# Nanobody design against a PadR-like regulator

The target is a PadR-like family transcriptional regulator from Bacillales, possibly a single domain of the full protein.

Target sequence: MKQIEQLTDSVFYIMAALSNPRHGYAVMALIEETTKGTVNIGPASMYTIIKKLLQQELIYLYDDSDSRRKTYLLTQKGREVLREDIERRKVMIQLAENGLKEEQE

Starting nanobody: QVKLEESGGGLVQAGGSLRLSCAASGSTSDIDYMGWFRQAPGKEREFVADISIEDGKTYYADSVKGRFTIYRDNYKNTVYLQMNSLKPEDTAVYYCNAIDEPDLEFYWGQGTQVTVSS

Modelled complex:
Amino acid sequence: MKQIEQLTDSVFYIMAALSNPRHGYAVMALIEETTKGTVNIGPASMYTIIKKLLQQELIYLYDDSDSRRKTYLLTQKGREVLREDIERRKVMIQLAENGLKEEQE
Amino acid sequence: QVKLEESGGGLVQAGGSLRLSCAASGSTSDIDYMGWFRQAPGKEREFVADISIEDGKTYYADSVKGRFTIYRDNYKNTVYLQMNSLKPEDTAVYYCNAIDEPDLEFYWGQGTQVTVSS
Repeated sequence: MKQIEQLTDSVFYIMAALSNPRHGYAVMALIEETTKGTVNIGPASMYTIIKKLLQQELIYLYDDSDSRRKTYLLTQKGREVLREDIERRKVMIQLAENGLKEEQE
Repeated sequence: QVKLEESGGGLVQAGGSLRLSCAASGSTSDIDYMGWFRQAPGKEREFVADISIEDGKTYYADSVKGRFTIYRDNYKNTVYLQMNSLKPEDTAVYYCNAIDEPDLEFYWGQGTQVTVSS
């Protein structure tokens, strides 16, 4: 069964942050910093997504040696899904940029 | 085990205010975040606000920013939602939520009804 066909923005940001091993606080902080505060994914939303990504085997528990701080990382499958969505978004961006250039004459 | 008990719901006129309370009991030392969701009839449960227990950082849904304030009691496992400038679209059952981050455990209260009349 195919997993997520198109990633929502929140899922995309979280998976992108988990291309390297990170714990939950670091994921939220990276997204807030990278987007200059325009995207703020709170704990409830973020951990709901983490649970779903674990169930779909798109991420895994990378380091659970600290019982109070879990680190997550993309699986090989998760990396493939992310790469496919990156390509989809590149097409979207190209269309918009071409359109905006034509609008200015 | 964590139990969450909400209170403070009720009927209020548009423009009015309510304060919801959620008391956590049981194994509360493992709770990292507490917050509120709401569910209007025929709609899915939606995020309202949450707060980090350790550092007090807060997060809000765009629809409630500037009108709602979440805060906690420093010496109790109680979280409050101050709801000001209430609108009819705020009418919903409000659920308290708590998260034990390492175990990915979500705990839910039974909900309290908030009804905003015009």

The site centres on a helix carrying target P43, A44, Y47 and K51, flanked by M28 and E32 on a neighbouring helix and by the S67–K70 loop. The starting nanobody covers it with CDR1 Y33, residues from CDR2 and CDR3, and framework F37 and F47. Numbering is sequential along each chain, with no antibody scheme applied.

All structures and binding effects here are computed, not measured. Each mutant is built on and compared with the template, the best design up to that point.

## 1. S52I

S52I scores above the starting nanobody. Serine at this CDR2 position has no lasting contact, whereas isoleucine rests against target Y25, and binder Y59 also reaches target N40. Covering an aromatic ring with a branched hydrocarbon is a likely source of the gain. This mutant becomes the template.

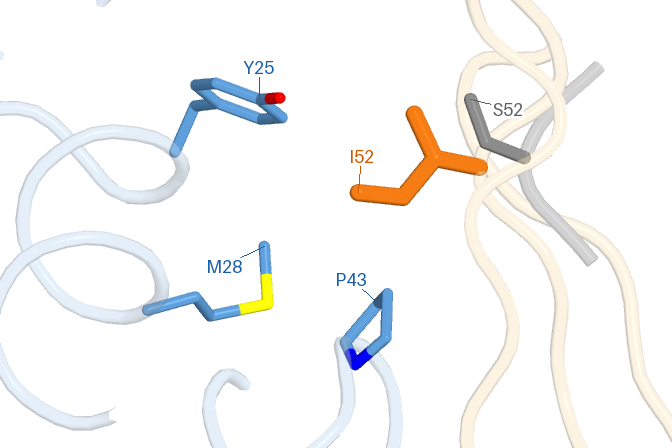
S52I near target Y25, M28 and P43, with the old side chain gray, the new one orange and target residues blue. The close-ups each come from a single predicted structure, whose polar contacts are dashed; the discussion ignores those that don't recur across predictions.

## 2. I53L+P102G

Predicted affinity increases with I53L+P102G. CDR2 position 53 stays off the target with either residue. In CDR3, P102 lies against target S67 and R68, while G102 forms a backbone hydrogen bond to target K70. Glycine's flexibility may let the two loops fit more closely, although the pair is not separated. Both substitutions carry forward.

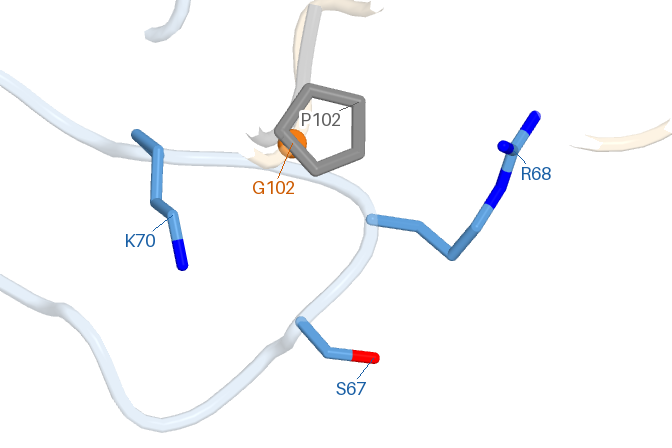
P102G beside target S67, R68 and K70.

## 3. D55G+Y59R+G102N+F106L

D55G+Y59R+G102N+F106L is a far poorer predicted binder. In CDR2, G55 loses the hydrogen bond to target Y25, and R59 touches only G42 of the target N40–P43 stretch that tyrosine covers. In CDR3, N102 only grazes target K70, and L106 leaves target Y47 and K51 for A44. A new salt bridge from binder E105 to target K51 evidently cannot offset these losses, and the template stays.

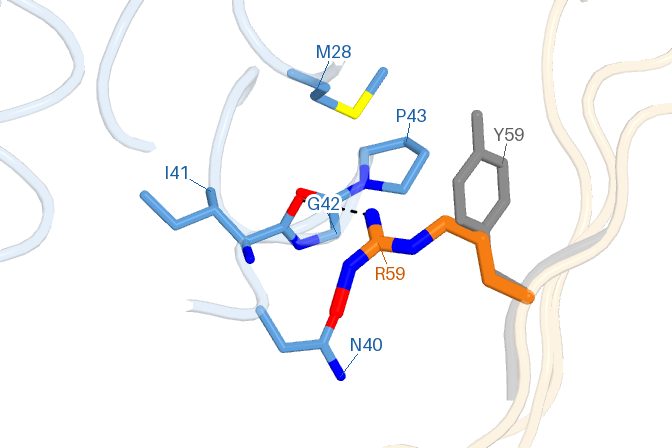
Y59R with target M28 and N40–P43, the old binder laid onto the new pose.

## 4. I99Y

I99Y scores about level with the template and is not kept. This CDR3 side chain moves from target A44 to Y47. Binder Y33 shifts from target M28 to A44, and binder E101 gains contacts with target K70 and Y72, but binder L104 leaves target Y47. The gains and losses appear to cancel.

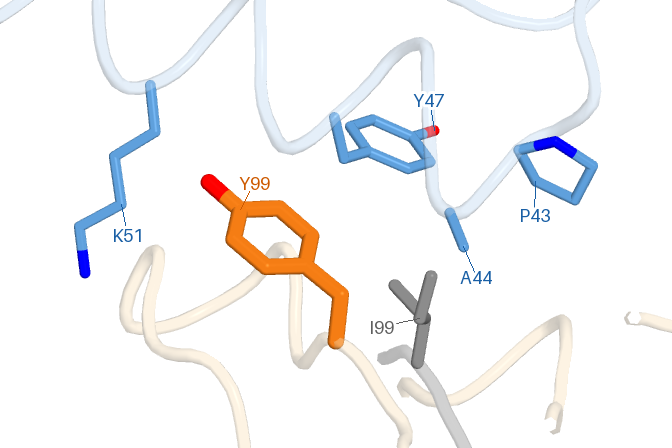
I99Y among target P43, A44, Y47 and K51.

## 5. T28I+D30R+I99Y+D103E

Predicted binding is stronger for T28I+D30R+I99Y+D103E. Positions 28 in CDR1 and 103 in CDR3 have no persistent contact before or after. Y99 again meets target Y47, while binder Y33 and D50 settle against target A44.

In CDR1, R30 gives up aspartate's salt bridge and backbone hydrogen bond to target R68. It bonds to the target S67 backbone instead, with its positive charge close to R68, a trade that does not obviously explain the gain. Since I99Y alone is neutral, at least one of the other substitutions seems to contribute. All four enter the template.

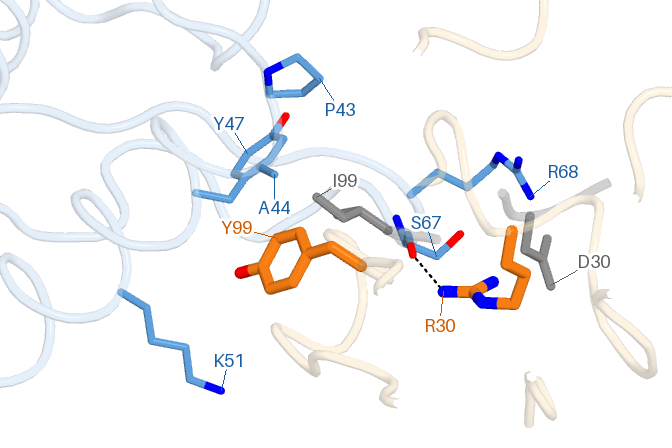
I99Y and D30R with target P43, A44, Y47, K51, S67 and R68.

## 6. K57H

K57H leaves predicted affinity essentially unchanged. The CDR2 salt bridge to target E32 disappears, histidine finds no replacement, and binder Y99 gains contact with target K51. The bridge looks dispensable, perhaps because charge pairs near solvent add little. The template keeps K57.

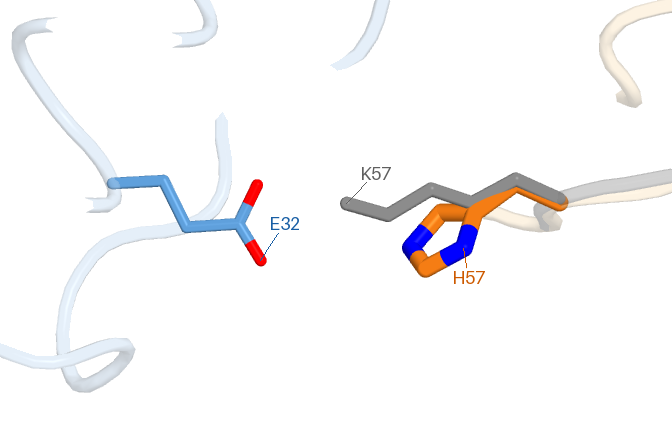
K57H next to target E32.

## 7. Y33F

Y33F scores below the template. Phenylalanine covers the same target P43, A44 and Y47, but binder S29 and R30 lose their hydrogen bonds to target R68 and S67. The hydroxyl may help position CDR1, though the contacts do not show how. Tyrosine stays.

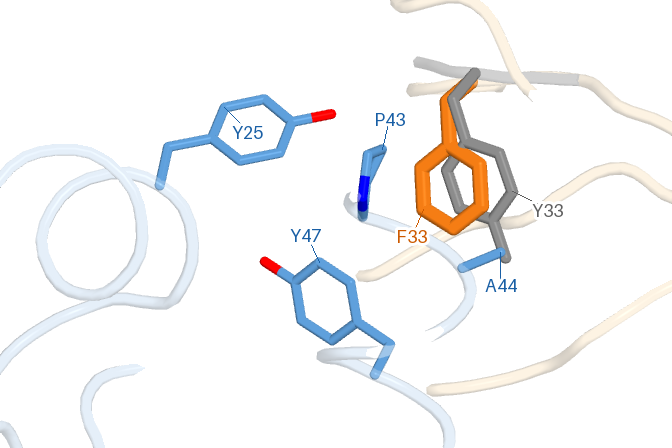
Y33F with target Y25, P43, A44 and Y47.

## 8. Y59Q+N97V

Predicted affinity is much lower for Y59Q+N97V, which is dropped. In the template, Y59 spreads over target M28 and N40–P43 and hydrogen-bonds to E32, while CDR3 N97 only brushes target A44. The mutant cannot be placed reliably, so its contacts are unknown. Losing the broad ring is a plausible cause, but N97V could also disturb the base of CDR3.

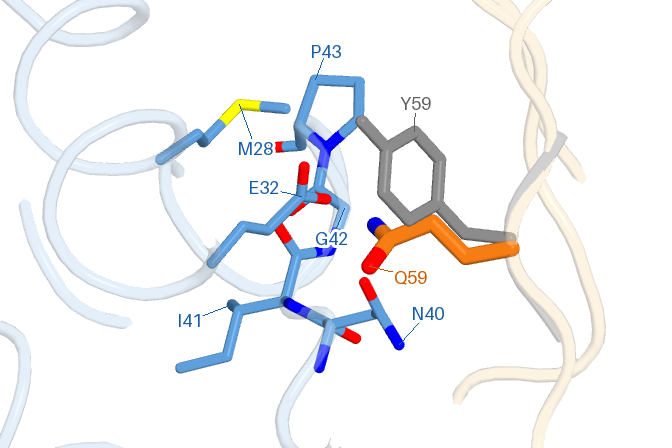
Y59Q with target M28, E32 and N40–P43, the mutant laid onto the template's pose.

## 9. R30D+I52F+Y99I+F106M

R30D+I52F+Y99I+F106M scores far below the template and is set aside. It alters all three CDRs where they meet the target: R30 at S67, I52 at Y25 and P43, Y99 at Y47, and F106 at Y47, T48 and K51. No dependable pose emerges, and the loss cannot be assigned to one substitution.

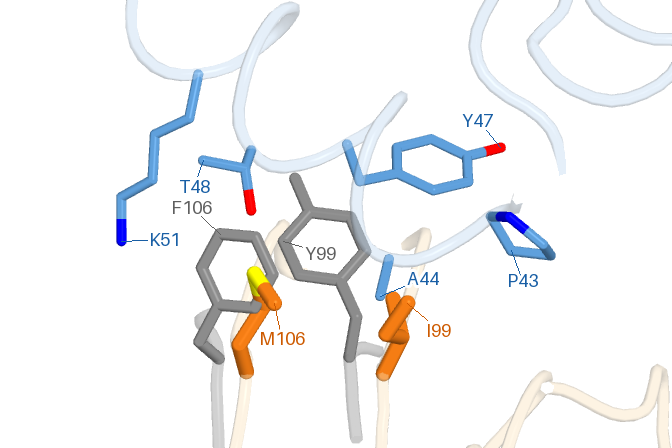
F106M and Y99I with target P43, A44, Y47, T48 and K51.

## 10. I28T+I52S+Y99I+G102P

Predicted binding is much weaker with I28T+I52S+Y99I+G102P, four returns to starting residues. Position 28 remains out of contact, S52 releases target Y25 and P43, and I99 leaves target Y47 for P43 and A44. P102 leans on the target loop without glycine's hydrogen bonds to R68 and K70, and binder S29 and R30 lose their bonds there too. The result agrees with mutants 1 and 2, and the template is retained.

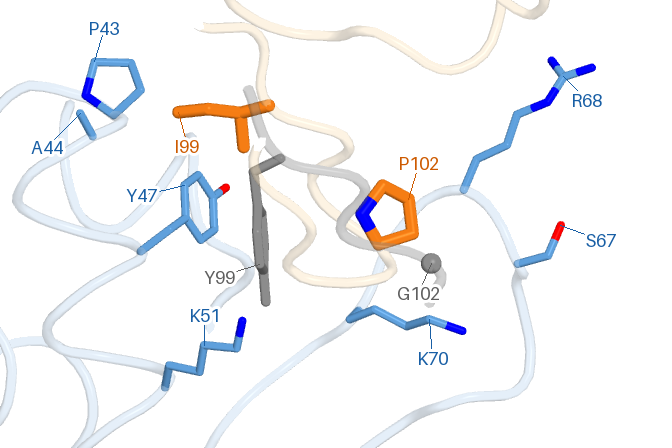
G102P and Y99I with target P43, A44, Y47, K51, S67, R68 and K70.

## 11. Y99I

With Y99I alone, predicted affinity decreases. Isoleucine moves from target Y47 to P43 and A44, binder Y33 and D50 lose packing on A44, and binder R30 loses its bond to target S67. Regained contacts from binder D55 to target Y25 and binder L104 to target Y47 do not make up the difference. Y99 stays: neutral in mutant 4, it helps here, suggesting that its value depends on the other substitutions from mutant 5.

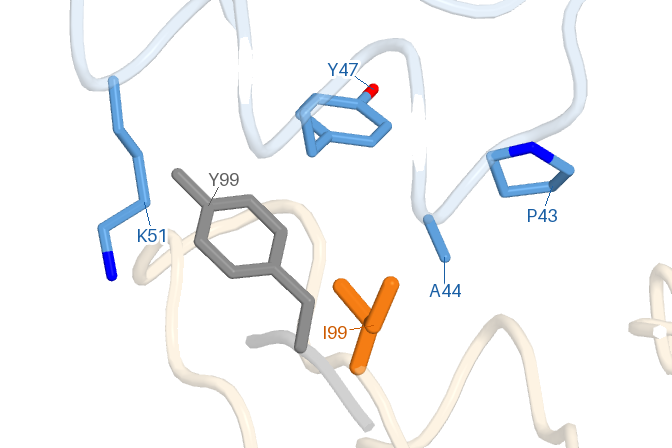
Y99I among target P43, A44, Y47 and K51.

## 12. I52M+D55N+Y99I+F106M

I52M+D55N+Y99I+F106M is a much poorer predicted binder and is discarded. M52 keeps target Y25 but loses P43, and position 55 has no stable contact either way. I99 spans target P43, A44 and Y47, while M106 abandons target Y47, T48 and K51 for A44. Binder Y33, F47 and D50 all lose packing on target A44, suggesting a shifted core that a new salt bridge from binder D32 to target R68 cannot rescue.

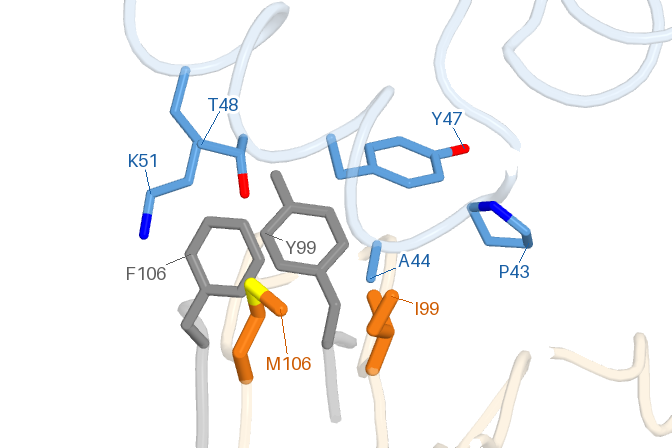
F106M and Y99I beside target P43, A44, Y47, T48 and K51.

## 13. F106E

Predicted affinity decreases sharply with F106E. Glutamate forms a salt bridge to target K51 but gives up the ring's packing on Y47, T48 and K51. Binder S29 and R30 also lose their bonds to the target loop, and binder Y59 leaves target M28. This patch apparently needs nonpolar coverage more than a complementary charge, so F106 remains.

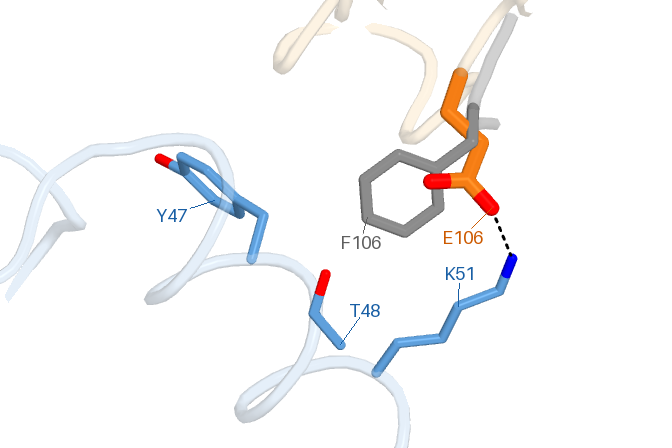
F106E with target Y47, T48 and K51.

## 14. S29P+Y33V+D50T+L104F

S29P+Y33V+D50T+L104F scores far below the template, which stands. No trustworthy pose is found, so only the former contacts offer clues. Proline constrains CDR1 where S29 bonds to target R68, and valine removes the ring covering target P43, A44 and Y47. Threonine shortens CDR2 D50, which bonds to the target A44 backbone, and phenylalanine enlarges CDR3 L104 beside target L54. Any of these could be responsible.

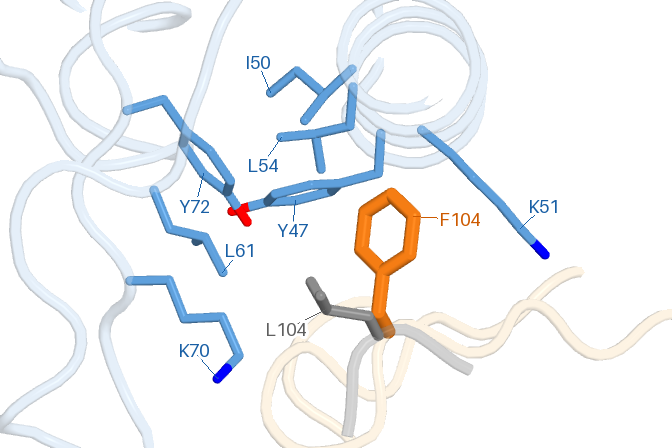
L104F with target Y47, I50, K51, L54, L61, K70 and Y72.

## 15. Y99I+F106M

For Y99I+F106M, predicted binding is far weaker, and neither substitution is kept. Both new side chains touch target Y47, but M106 misses T48 and K51. Binder Y33, F47 and D50 again lose packing on target A44, despite gains around target G24, Y25 and M28. The drop exceeds that of Y99I alone, suggesting that flexible methionine is a poor stand-in for the flat ring.

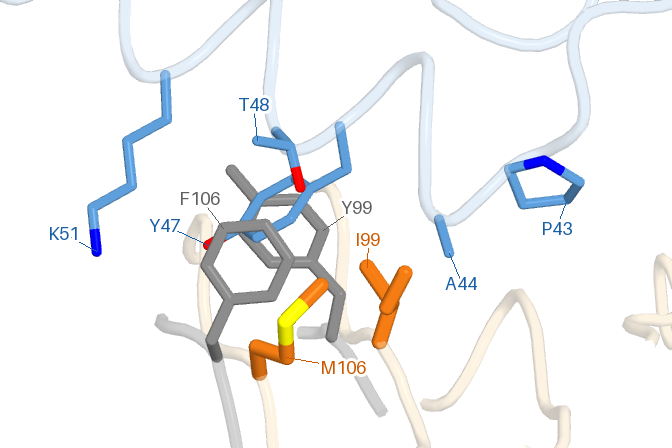
F106M and Y99I near target P43, A44, Y47, T48 and K51.

## 16. S29D+F106Y

Predicted affinity is far lower with S29D+F106Y. Despite its opposite charge, D29 scarcely reaches target R68 and loses the backbone hydrogen bond. Y106 retains target K51 but not Y47 or T48, and binder Y59 leaves target M28. The added hydroxyl may displace the ring, but either substitution could drive the loss. The template is unchanged.

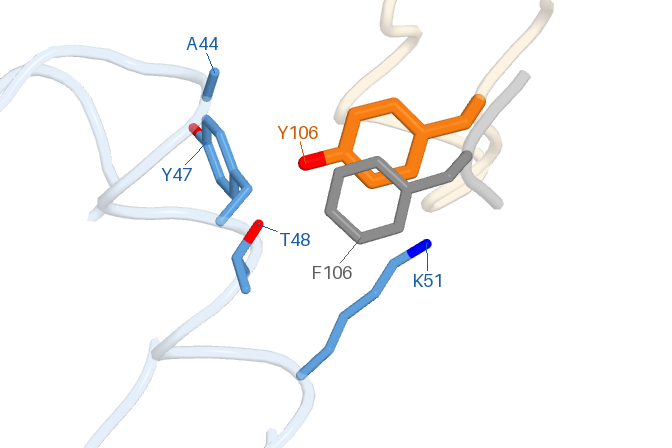
F106Y with target A44, Y47, T48 and K51.

## The best design and what the target wants

Mutant 5 is the best design, carrying T28I+D30R+S52I+I53L+I99Y+P102G+D103E. It scores far above the starting nanobody, with a confidently predicted interface.

Final sequence: QVKLEESGGGLVQAGGSLRLSCAASGSISRIDYMGWFRQAPGKEREFVADIILEDGKTYYADSVKGRFTIYRDNYKNTVYLQMNSLKPEDTAVYYCNAYDEGELEFYWGQGTQVTVSS

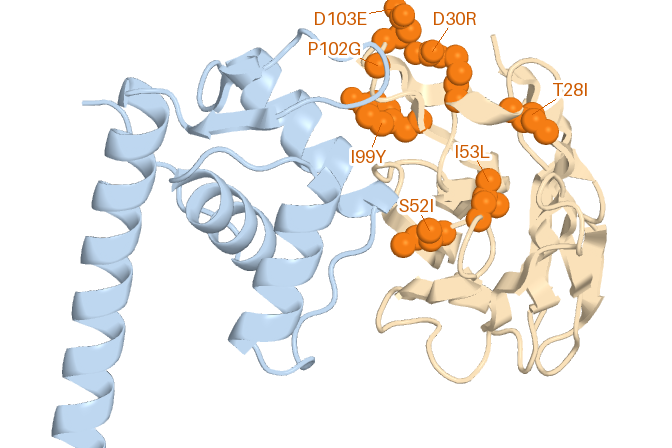
The final complex, with the target pale blue, the binder pale orange and side chains that differ from the start as orange spheres.

The predictions favor aromatic coverage of the target's P43–K51 helix: phenylalanine at binder 106, tyrosine at 33 and, in this background, tyrosine at 99. Binder F37, F47 and D50 enclose target A44, while E101 and L104 add hydrogen bonds to target Y47 and K51, although none of these five is tested alone.

On one flank, they favor isoleucine at binder 52 against target Y25, and probably tyrosine at 59 across target N40–P43. On the other, they favor backbone hydrogen bonds with the target S67–K70 loop, made by binder S29, R30 and G102, though the evidence for those residues comes from combined substitutions. Binder position 57 tolerates histidine.

The predictions argue against trading packing for a salt bridge, removing the Y33 hydroxyl or replacing F106. Every mutant that alters F106 is a far poorer predicted binder.